Designing a minibinder for an HK97 gp10 family phage protein

The target is an HK97 gp10 family phage protein from Nitrospirota, or possibly one domain of it.

Target sequence: MTAITEFLRRQKETDSPHRRAQRQKEWLDAVEGLLGHIRSWLVEAQREKLIKIHPDKIKITEENLGTYTAPSLVLTAAGKTVKVKPIGSTIIGADGRVDMESANGTFMFLYIADQHKWVHGIGKQPAEFPDLTENLFTDLLKRSLA

Starting binder, 80 residues: GIYPLGYLPLTYQEMRELLSKMIEKGIARKEGSYVVMTVDGKEFKIDVENGFKVDAESEDSNNLLVEALLKLYDELIKNQ

Co-folded model of the target and the binder:
């Protein structure tokens, strides 16, 4: 098999239905990872019955991915509700967005695929976007429940 | 140089809605495949057919545009 034939065969595979399904799976896996981190950060509060974590699902419609179901969380504490909702993977400035929505406003979590990490969308440049750590999430949750 | 308007945390649909609203309000105008606006006396052309890339003088000018677009999104879309 020649090098050019191998190159052309690989090019044909990049726009297949299999590749689109793989990209969607990677995005949904990233969302599950984020929600897993949130659950792990809240395990003690949940054990003490200070917060309830309700898994939910949301339908998302995106160009080139169609309509699909993604996981979300609904957090309830002190009579207040905070929703952690995936928005989509086709984002101009990131590889995905999840919003943490409450009566006090909305915080954006952005996925950076090259670094396999989530950041908090604050400020004007990605270099100014802090990594989403347990401490940062805790601060944002306190502000959501204030 | 030519900069992708990356680091703007909007979906393509949200960006299209914003640009359409800005044209309606006279804040921007369409020139072929570009939407053109002025921020702090600097003109920006946003290529709506090529990933919303923008020709900016510097990374600082790109940041100025991103900040303006986020503020306008809050004012024109989220507060409707």
């Amino acid at each position: 098999m020649t090098a050019i034939t191998e190159f052309l065969r690989r090019q044909k595979e990049t726009d297949s239905p299999h590749r689109r399904a793989q990209r969607q799976k990677e995005w949904l896996d990233a969302v599950e990872g984020l929600l897993g981190h949130i659950r792990s950060w809240l395990v003690e509060a949940q054990r003490e019955k200070l917060i309830k974590i309700h898994p939910d699902k949301i339908k998302i419609t995106e160009e080139n991915l169609g309509t699909y179901t993604a996981p979300s969380l609904v957090l309830t504490a002190a009579g207040k509700t905070v929703k952690v909702k995936p928005i989509g993977s086709t984002i101009i400035g990131a590889d995905g967005r999840v919003d943490m929505e409450s009566a006090n406003g909305t915080f954006m979590f952005l996925y950076i695929a090259d670094q396999h990490k989530w950041v908090h969308g604050i400020g004007k440049q990605p270099a100014e976007f802090p990594d989403l750590t347990e401490n940062l999430f805790t601060d944002l949750l306190k502000r959501s429940l204030a | 140089g030519i900069y992708p308007l990356g680091y703007l945390p909007l979906t393509y649909q949200e960006m299209r809605e914003l640009l359409s609203k800005m044209i309606e309000k006279g804040i921007a105008r369409k020139e072929g495949s570009y939407v053109v606006m002025t921020v702090d006396g600097k003109e920006f052309k946003i290529d709506v057919e090529n990933g919303f890339k923008v020709d900016a003088e510097s990374e600082d000018s790109n940041n100025l545009l991103v900040e303006a677009l986020l503020k306008l999104y809050d004012e024109l879309i989220k507060n409707q």

The site centers on a target loop running from Thr90 to Ala94, with Arg97, Met108 and Leu110 on nearby strands, and Glu63 and the Lys124 to Pro126 stretch also within reach. The binder meets it mainly through an early loop and its first helix. All structures and binding outcomes here are computed, not measured in the lab.

Q: Is L8Y+E14W+N63H predicted to undermine what the starting binder does well?

A: Yes, it undermines it, and the mutant has no reliable pose. Binder Leu8 had rested on target Ile92, Glu14 had a salt bridge to target Arg97, and Asn63 hydrogen-bonded to target Gln125. Tryptophan cannot replace that charge pair, though any of the changes could be responsible.

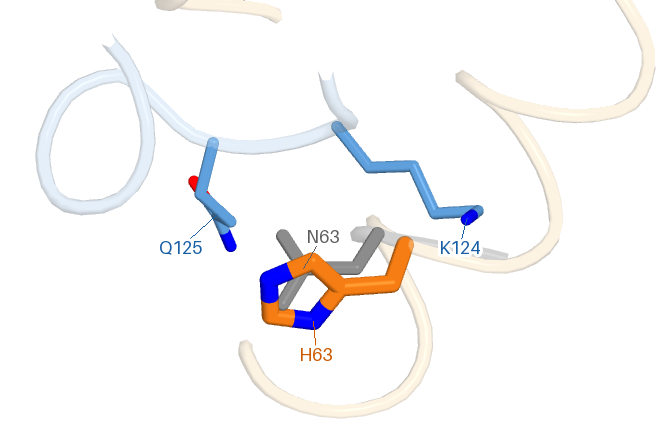
N63H overlaid on the earlier pose near Lys124 and Gln125, with the old side chain gray, the new one orange and target residues blue. Dashes in these pictures mark polar contacts in a single prediction; the description keeps to bonds found in a majority of the models.

Q: Does L8F+E14R+F52E reduce predicted affinity?

A: Yes, it reduces it, and the placement is uncertain. Arginine at binder position 14 may repel target Arg97, while glutamate puts a charge where binder Phe52, on a strand, covered the nonpolar target Ile92.

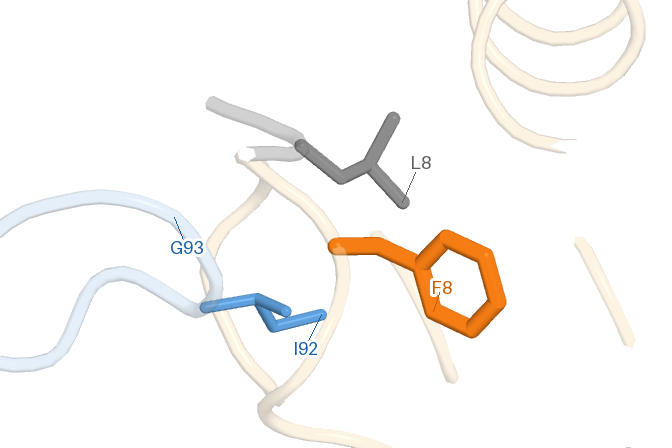
L8F overlaid on the earlier pose beside target Ile92 and Gly93.

Q: What happens to predicted affinity with Y12M+E14K+N63S?

A: It falls, with no dependable pose. The binder gives up the Tyr12 ring that lay against target Thr90 and Ile92, and again swaps its acidic partner for target Arg97 for a positive charge. Either could matter, as could shortening Asn63.

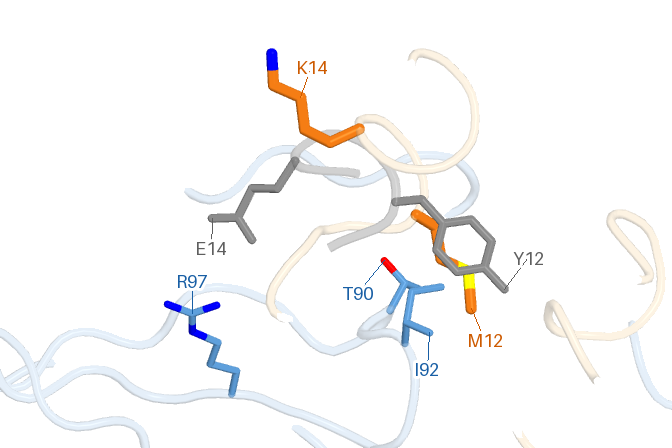
Y12M+E14K with target Thr90, Ile92 and Arg97.

Q: Is G6R+T11Y+N63D expected to harm binding?

A: Yes, it is likely harmful, and no trustworthy pose emerges. Binder Gly6 only grazed target Ile92 and Gly93, while Thr11 sat against target Ile91. Much larger side chains might crowd this loop, but the effect of N63D cannot be separated out.

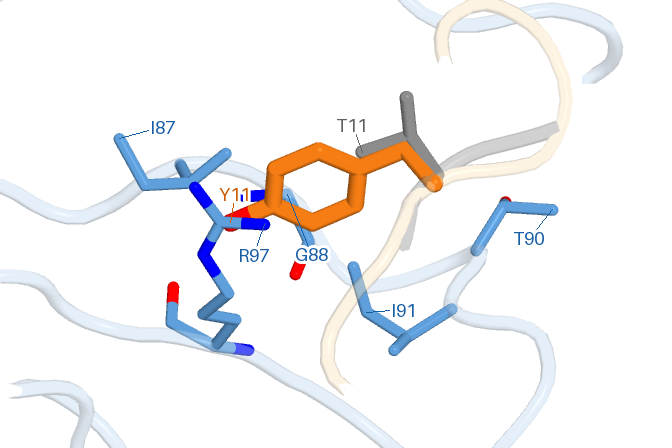
T11Y overlaid on the earlier pose near target Thr90, Ile91 and Arg97.

Q: Does T11V+F52T undermine the modelled interface?

A: Yes, it does, leaving the binding mode unresolved. Valine keeps the shape of binder Thr11 but lacks its hydroxyl, and threonine at 52 offers target Ile92 much less nonpolar surface than phenylalanine did. The starting binder remains the best design so far.

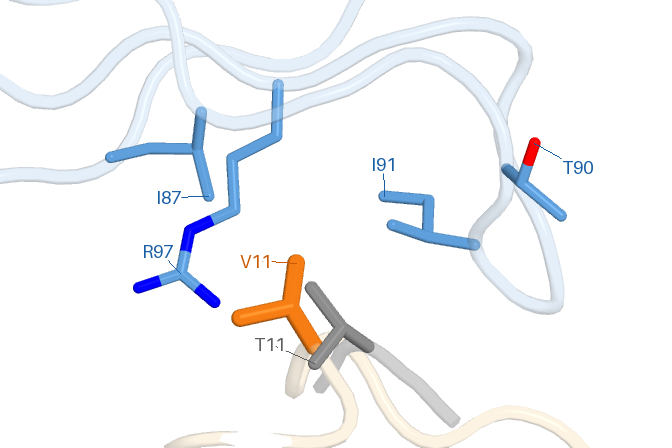
T11V beside target Ile87, Thr90, Ile91 and Arg97.

Q: Does P9M+T11S+A68E lower predicted affinity?

A: No, it raises it, and this mutant becomes the best design so far. Like the proline, binder Met9 touches target Met108 and Leu110 and hydrogen-bonds through its backbone to Arg97. It also reaches target Gly93 and Phe129 and adds a backbone hydrogen bond with Ile92. Methionine plausibly suits this patch because it is long and nonpolar and has the backbone NH that proline lacks.

Binder Ser11 only brushes the target and Glu68 makes no lasting contact, but the credit cannot be divided. The pose also shifts: binder Tyr12 gains a backbone hydrogen bond with target Thr90, while Leu8 loses its own with target Gly93.

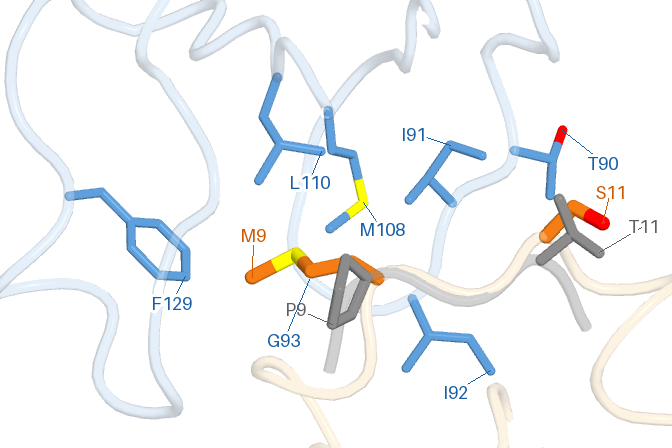
P9M+T11S among target Ile91, Ile92, Gly93, Met108, Leu110 and Phe129.

Q: How does predicted affinity respond to Y7R+D60E?

A: It rises, and both changes are kept. Binder Tyr7 leaned on target Pro126, whereas Arg7 lies along target Lys124 and hydrogen-bonds to its backbone. A long hydrogen-bond donor may suit that edge of the site. Binder Glu60, on the second helix, has no steady contact, although an indirect contribution is possible.

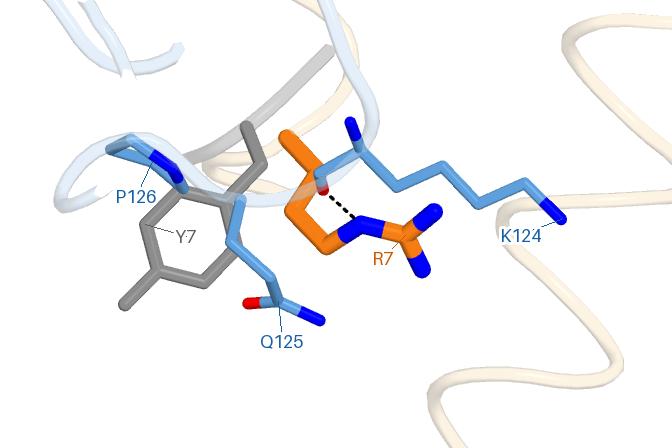
Y7R next to target Lys124, Gln125 and Pro126.

Q: Is N62V predicted to be harmful to binding?

A: No, it is likely beneficial, and it joins the best design so far. Neither residue at this position in the binder's second helix holds a contact with the target, so the interface does not explain the gain.

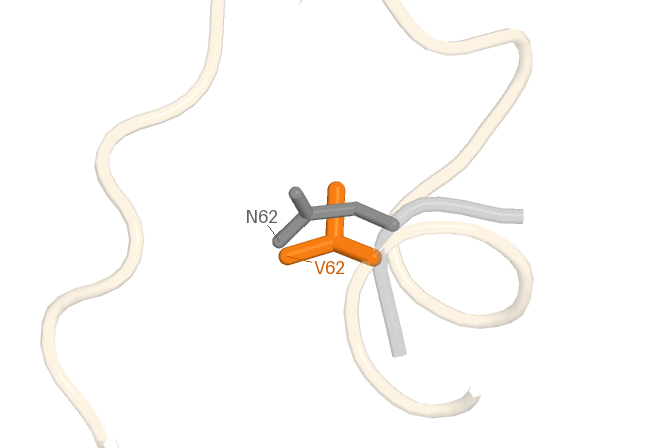
N62V, with no target residue close enough to be drawn.

Q: Is R7F+L10R+E14D expected to undermine the best design so far?

A: Yes, severely, and the pose becomes unreliable. Phenylalanine removes the polar tip of binder Arg7, and arginine brings a charge to position 10, whose backbone paired with target Ile92. Aspartate keeps the charge of binder Glu14 but may be too short to reach target Arg97.

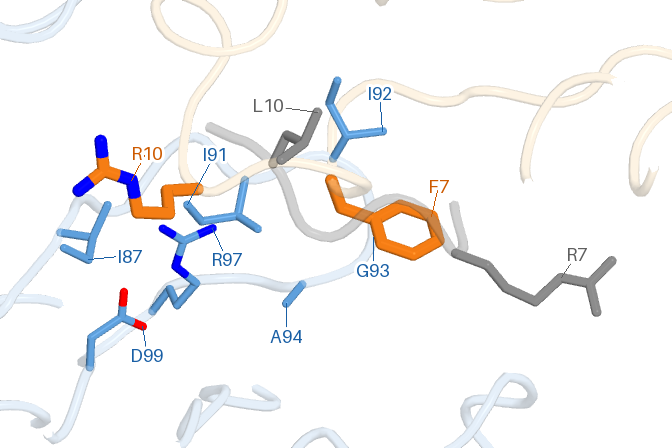
R7F+L10R overlaid on the earlier pose near target Ile91, Ile92, Arg97 and Asp99.

Q: Does L8F+E14Q+F52W reduce computed affinity?

A: Yes, sharply, with no convincing placement. Binder Leu8 and Phe52 both touched target Ile92, and bulkier replacements may fit poorly there. Glutamine matches the length of binder Glu14 but offers target Arg97 no negative charge.

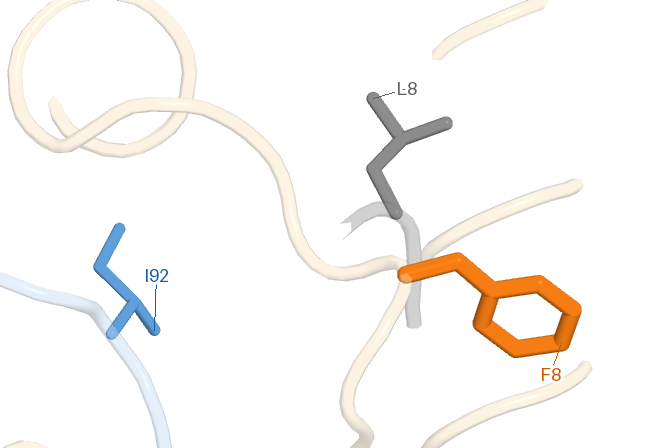
L8F beside target Ile92.

Q: Where does predicted affinity go with L10V+E14Y+R16H?

A: It falls steeply, and the pose is in doubt. The binder loses the charged side chains that formed its salt bridges from the first helix, Glu14 to target Arg97 and Arg16 to target Glu63. Valine might also disturb the backbone pairing with target Ile92.

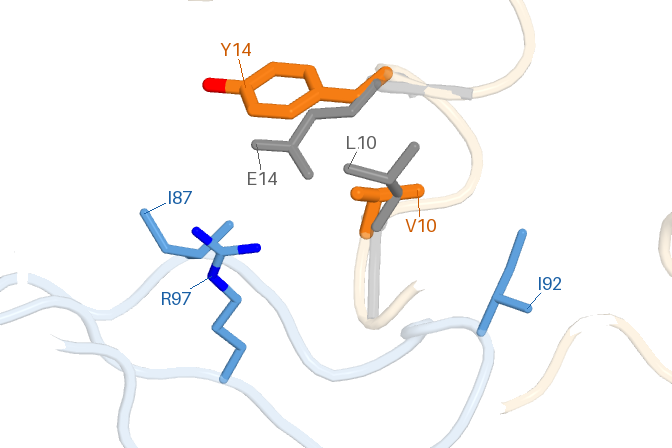
L10V+E14Y with target Ile87, Ile92 and Arg97.

Q: Is L10T+E14R+F52W likely to hurt modelled binding?

A: Yes, it is likely very harmful, and no pose can be trusted. Binder positions 10 and 52, both contacts of target Ile92, change together, and a positive charge replaces the partner of target Arg97. Their separate costs are unknown.

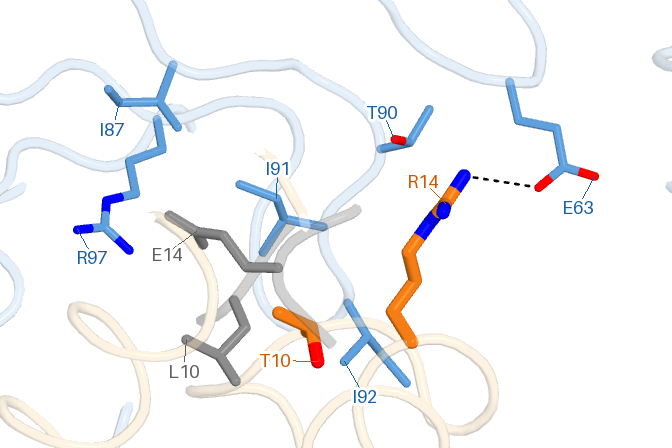
L10T+E14R near target Ile91, Ile92 and Arg97.

Q: Does M9I+Q13M+E14A undermine the predicted interface?

A: Yes, it undermines it, though here the contacts can be read. Binder Ile9 keeps methionine's backbone hydrogen bonds but no longer reaches target Phe129, and Ala14 gives up the salt bridge to target Arg97. New packing of binder Met13 on target Glu62, and Tyr12 on target Ile91, apparently does not compensate.

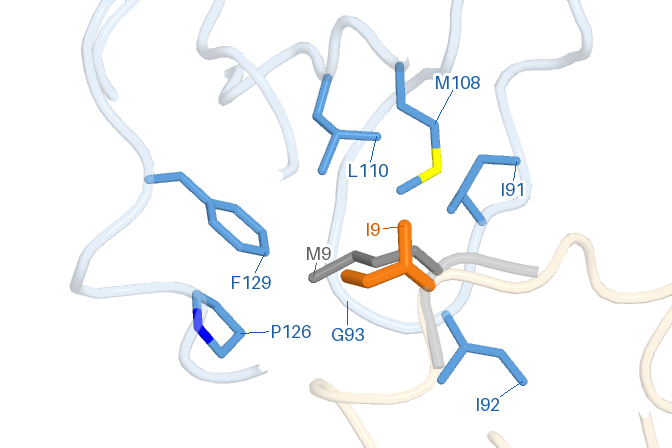
M9I among target Ile92, Met108, Leu110 and Phe129.

Q: Does I27L+V48T+E67D reduce predicted affinity?

A: No, it raises it greatly, and all three changes are carried forward. Binder loop positions 27 and 48 have no steady target contact before or after, and shortening Glu67 removes a salt bridge to target Lys124. The contacts do not account for the improvement, but that bridge appears dispensable.

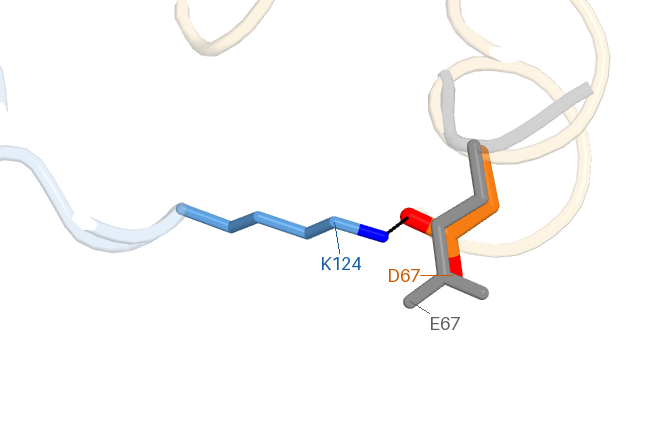
E67D with target Lys124.

Q: What does G6K+D40E+V66E do to predicted affinity?

A: It rises, giving a new best design so far. Binder Lys6 only skims target Gly93 and Pro126, Glu40 and Glu66 make no lasting contact, and Tyr12 loses its backbone hydrogen bond with target Thr90. Again, the contacts offer no clear reason.

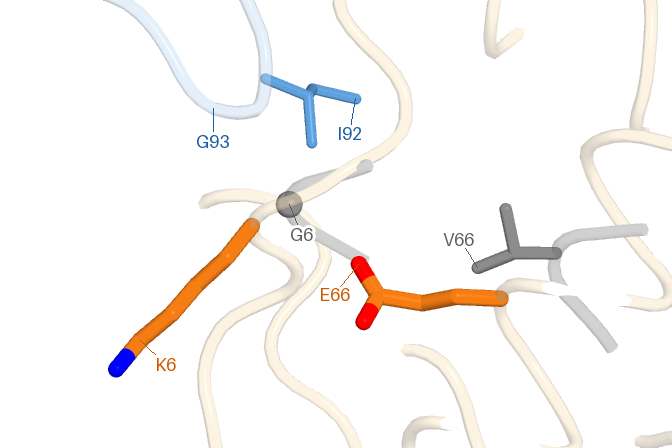
G6K+V66E with target Ile92 and Gly93.

Q: Is L10F+E14A expected to be harmful to binding?

A: Yes, it is likely very harmful. Binder Phe10 retains the backbone hydrogen bond with target Ile92, and Tyr12 regains its bond with target Thr90, but Ala14 cannot pair with target Arg97. The missing salt bridge is the natural suspect, although the bulkier ring may share the blame.

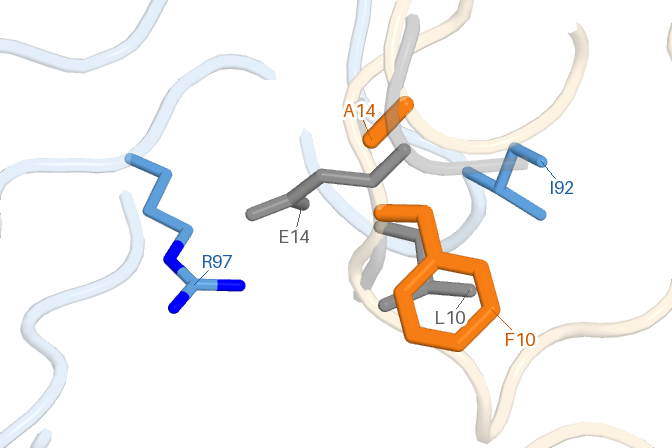
L10F+E14A beside target Ile92 and Arg97.

Q: Is R7Y+M9P+G51E predicted to undermine the best design so far?

A: Yes, heavily. Binder Tyr7 lies along target Lys124 to Pro126 and hydrogen-bonds to Gln125 instead of the Lys124 backbone. Binder Pro9 loses the backbone bond with target Ile92 and the packing on Gly93, Pro126 and Phe129, while Leu8 slips off Ile92. Binder Glu51 has no steady contact, and a new salt bridge from Asp67 to target Lys124 does not rescue the mutant. This supports Arg7 and Met9 without isolating either.

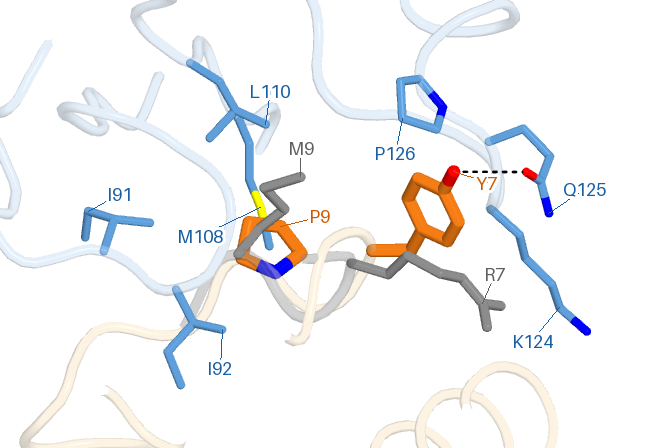
R7Y+M9P with target Ile92, Met108, Leu110, Lys124, Gln125 and Pro126.

The best design overall combines G6K+Y7R+P9M+T11S+I27L+D40E+V48T+D60E+N62V+V66E+E67D+A68E. It is predicted to bind far better than the start, with a confidently modelled interface.

Final sequence: GIYPLKRLMLSYQEMRELLSKMIEKGLARKEGSYVVMTVEGKEFKIDTENGFKVDAESEESVNLLEDELLKLYDELIKNQ

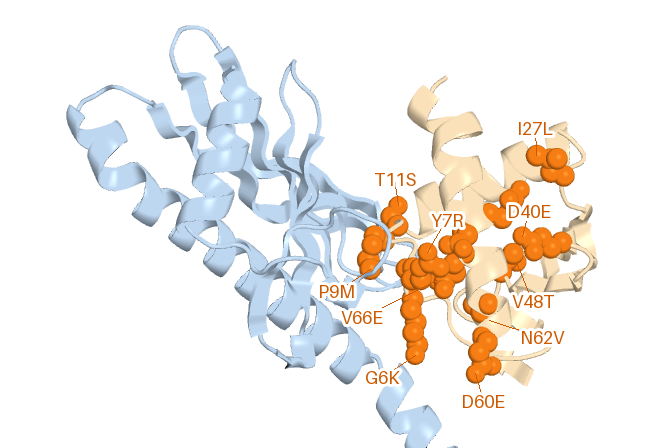
The final complex, with the target pale blue, the binder pale orange and side chains that differ from the start as orange spheres.

So what does this target want? The predictions favor surrounding target Ile92 with nonpolar and aromatic side chains, here binder Leu8, Tyr12, Met15 and Phe52, while positions 9 and 10 pair with its backbone. They favor a long, flexible nonpolar residue at binder position 9, reaching target Met108, Leu110 and Phe129, and arginine at 7 for the target's Lys124 backbone. They also favor keeping binder Glu14 opposite target Arg97 and Arg16 opposite target Glu63.

The predictions argue against proline at binder position 9 and against replacing Leu8, Leu10, Phe52 or Glu14. Every mutant that altered these fared worse, though always with other changes present. Positions away from the interface are worth exploring too, since several predicted gains came without any new steady contact.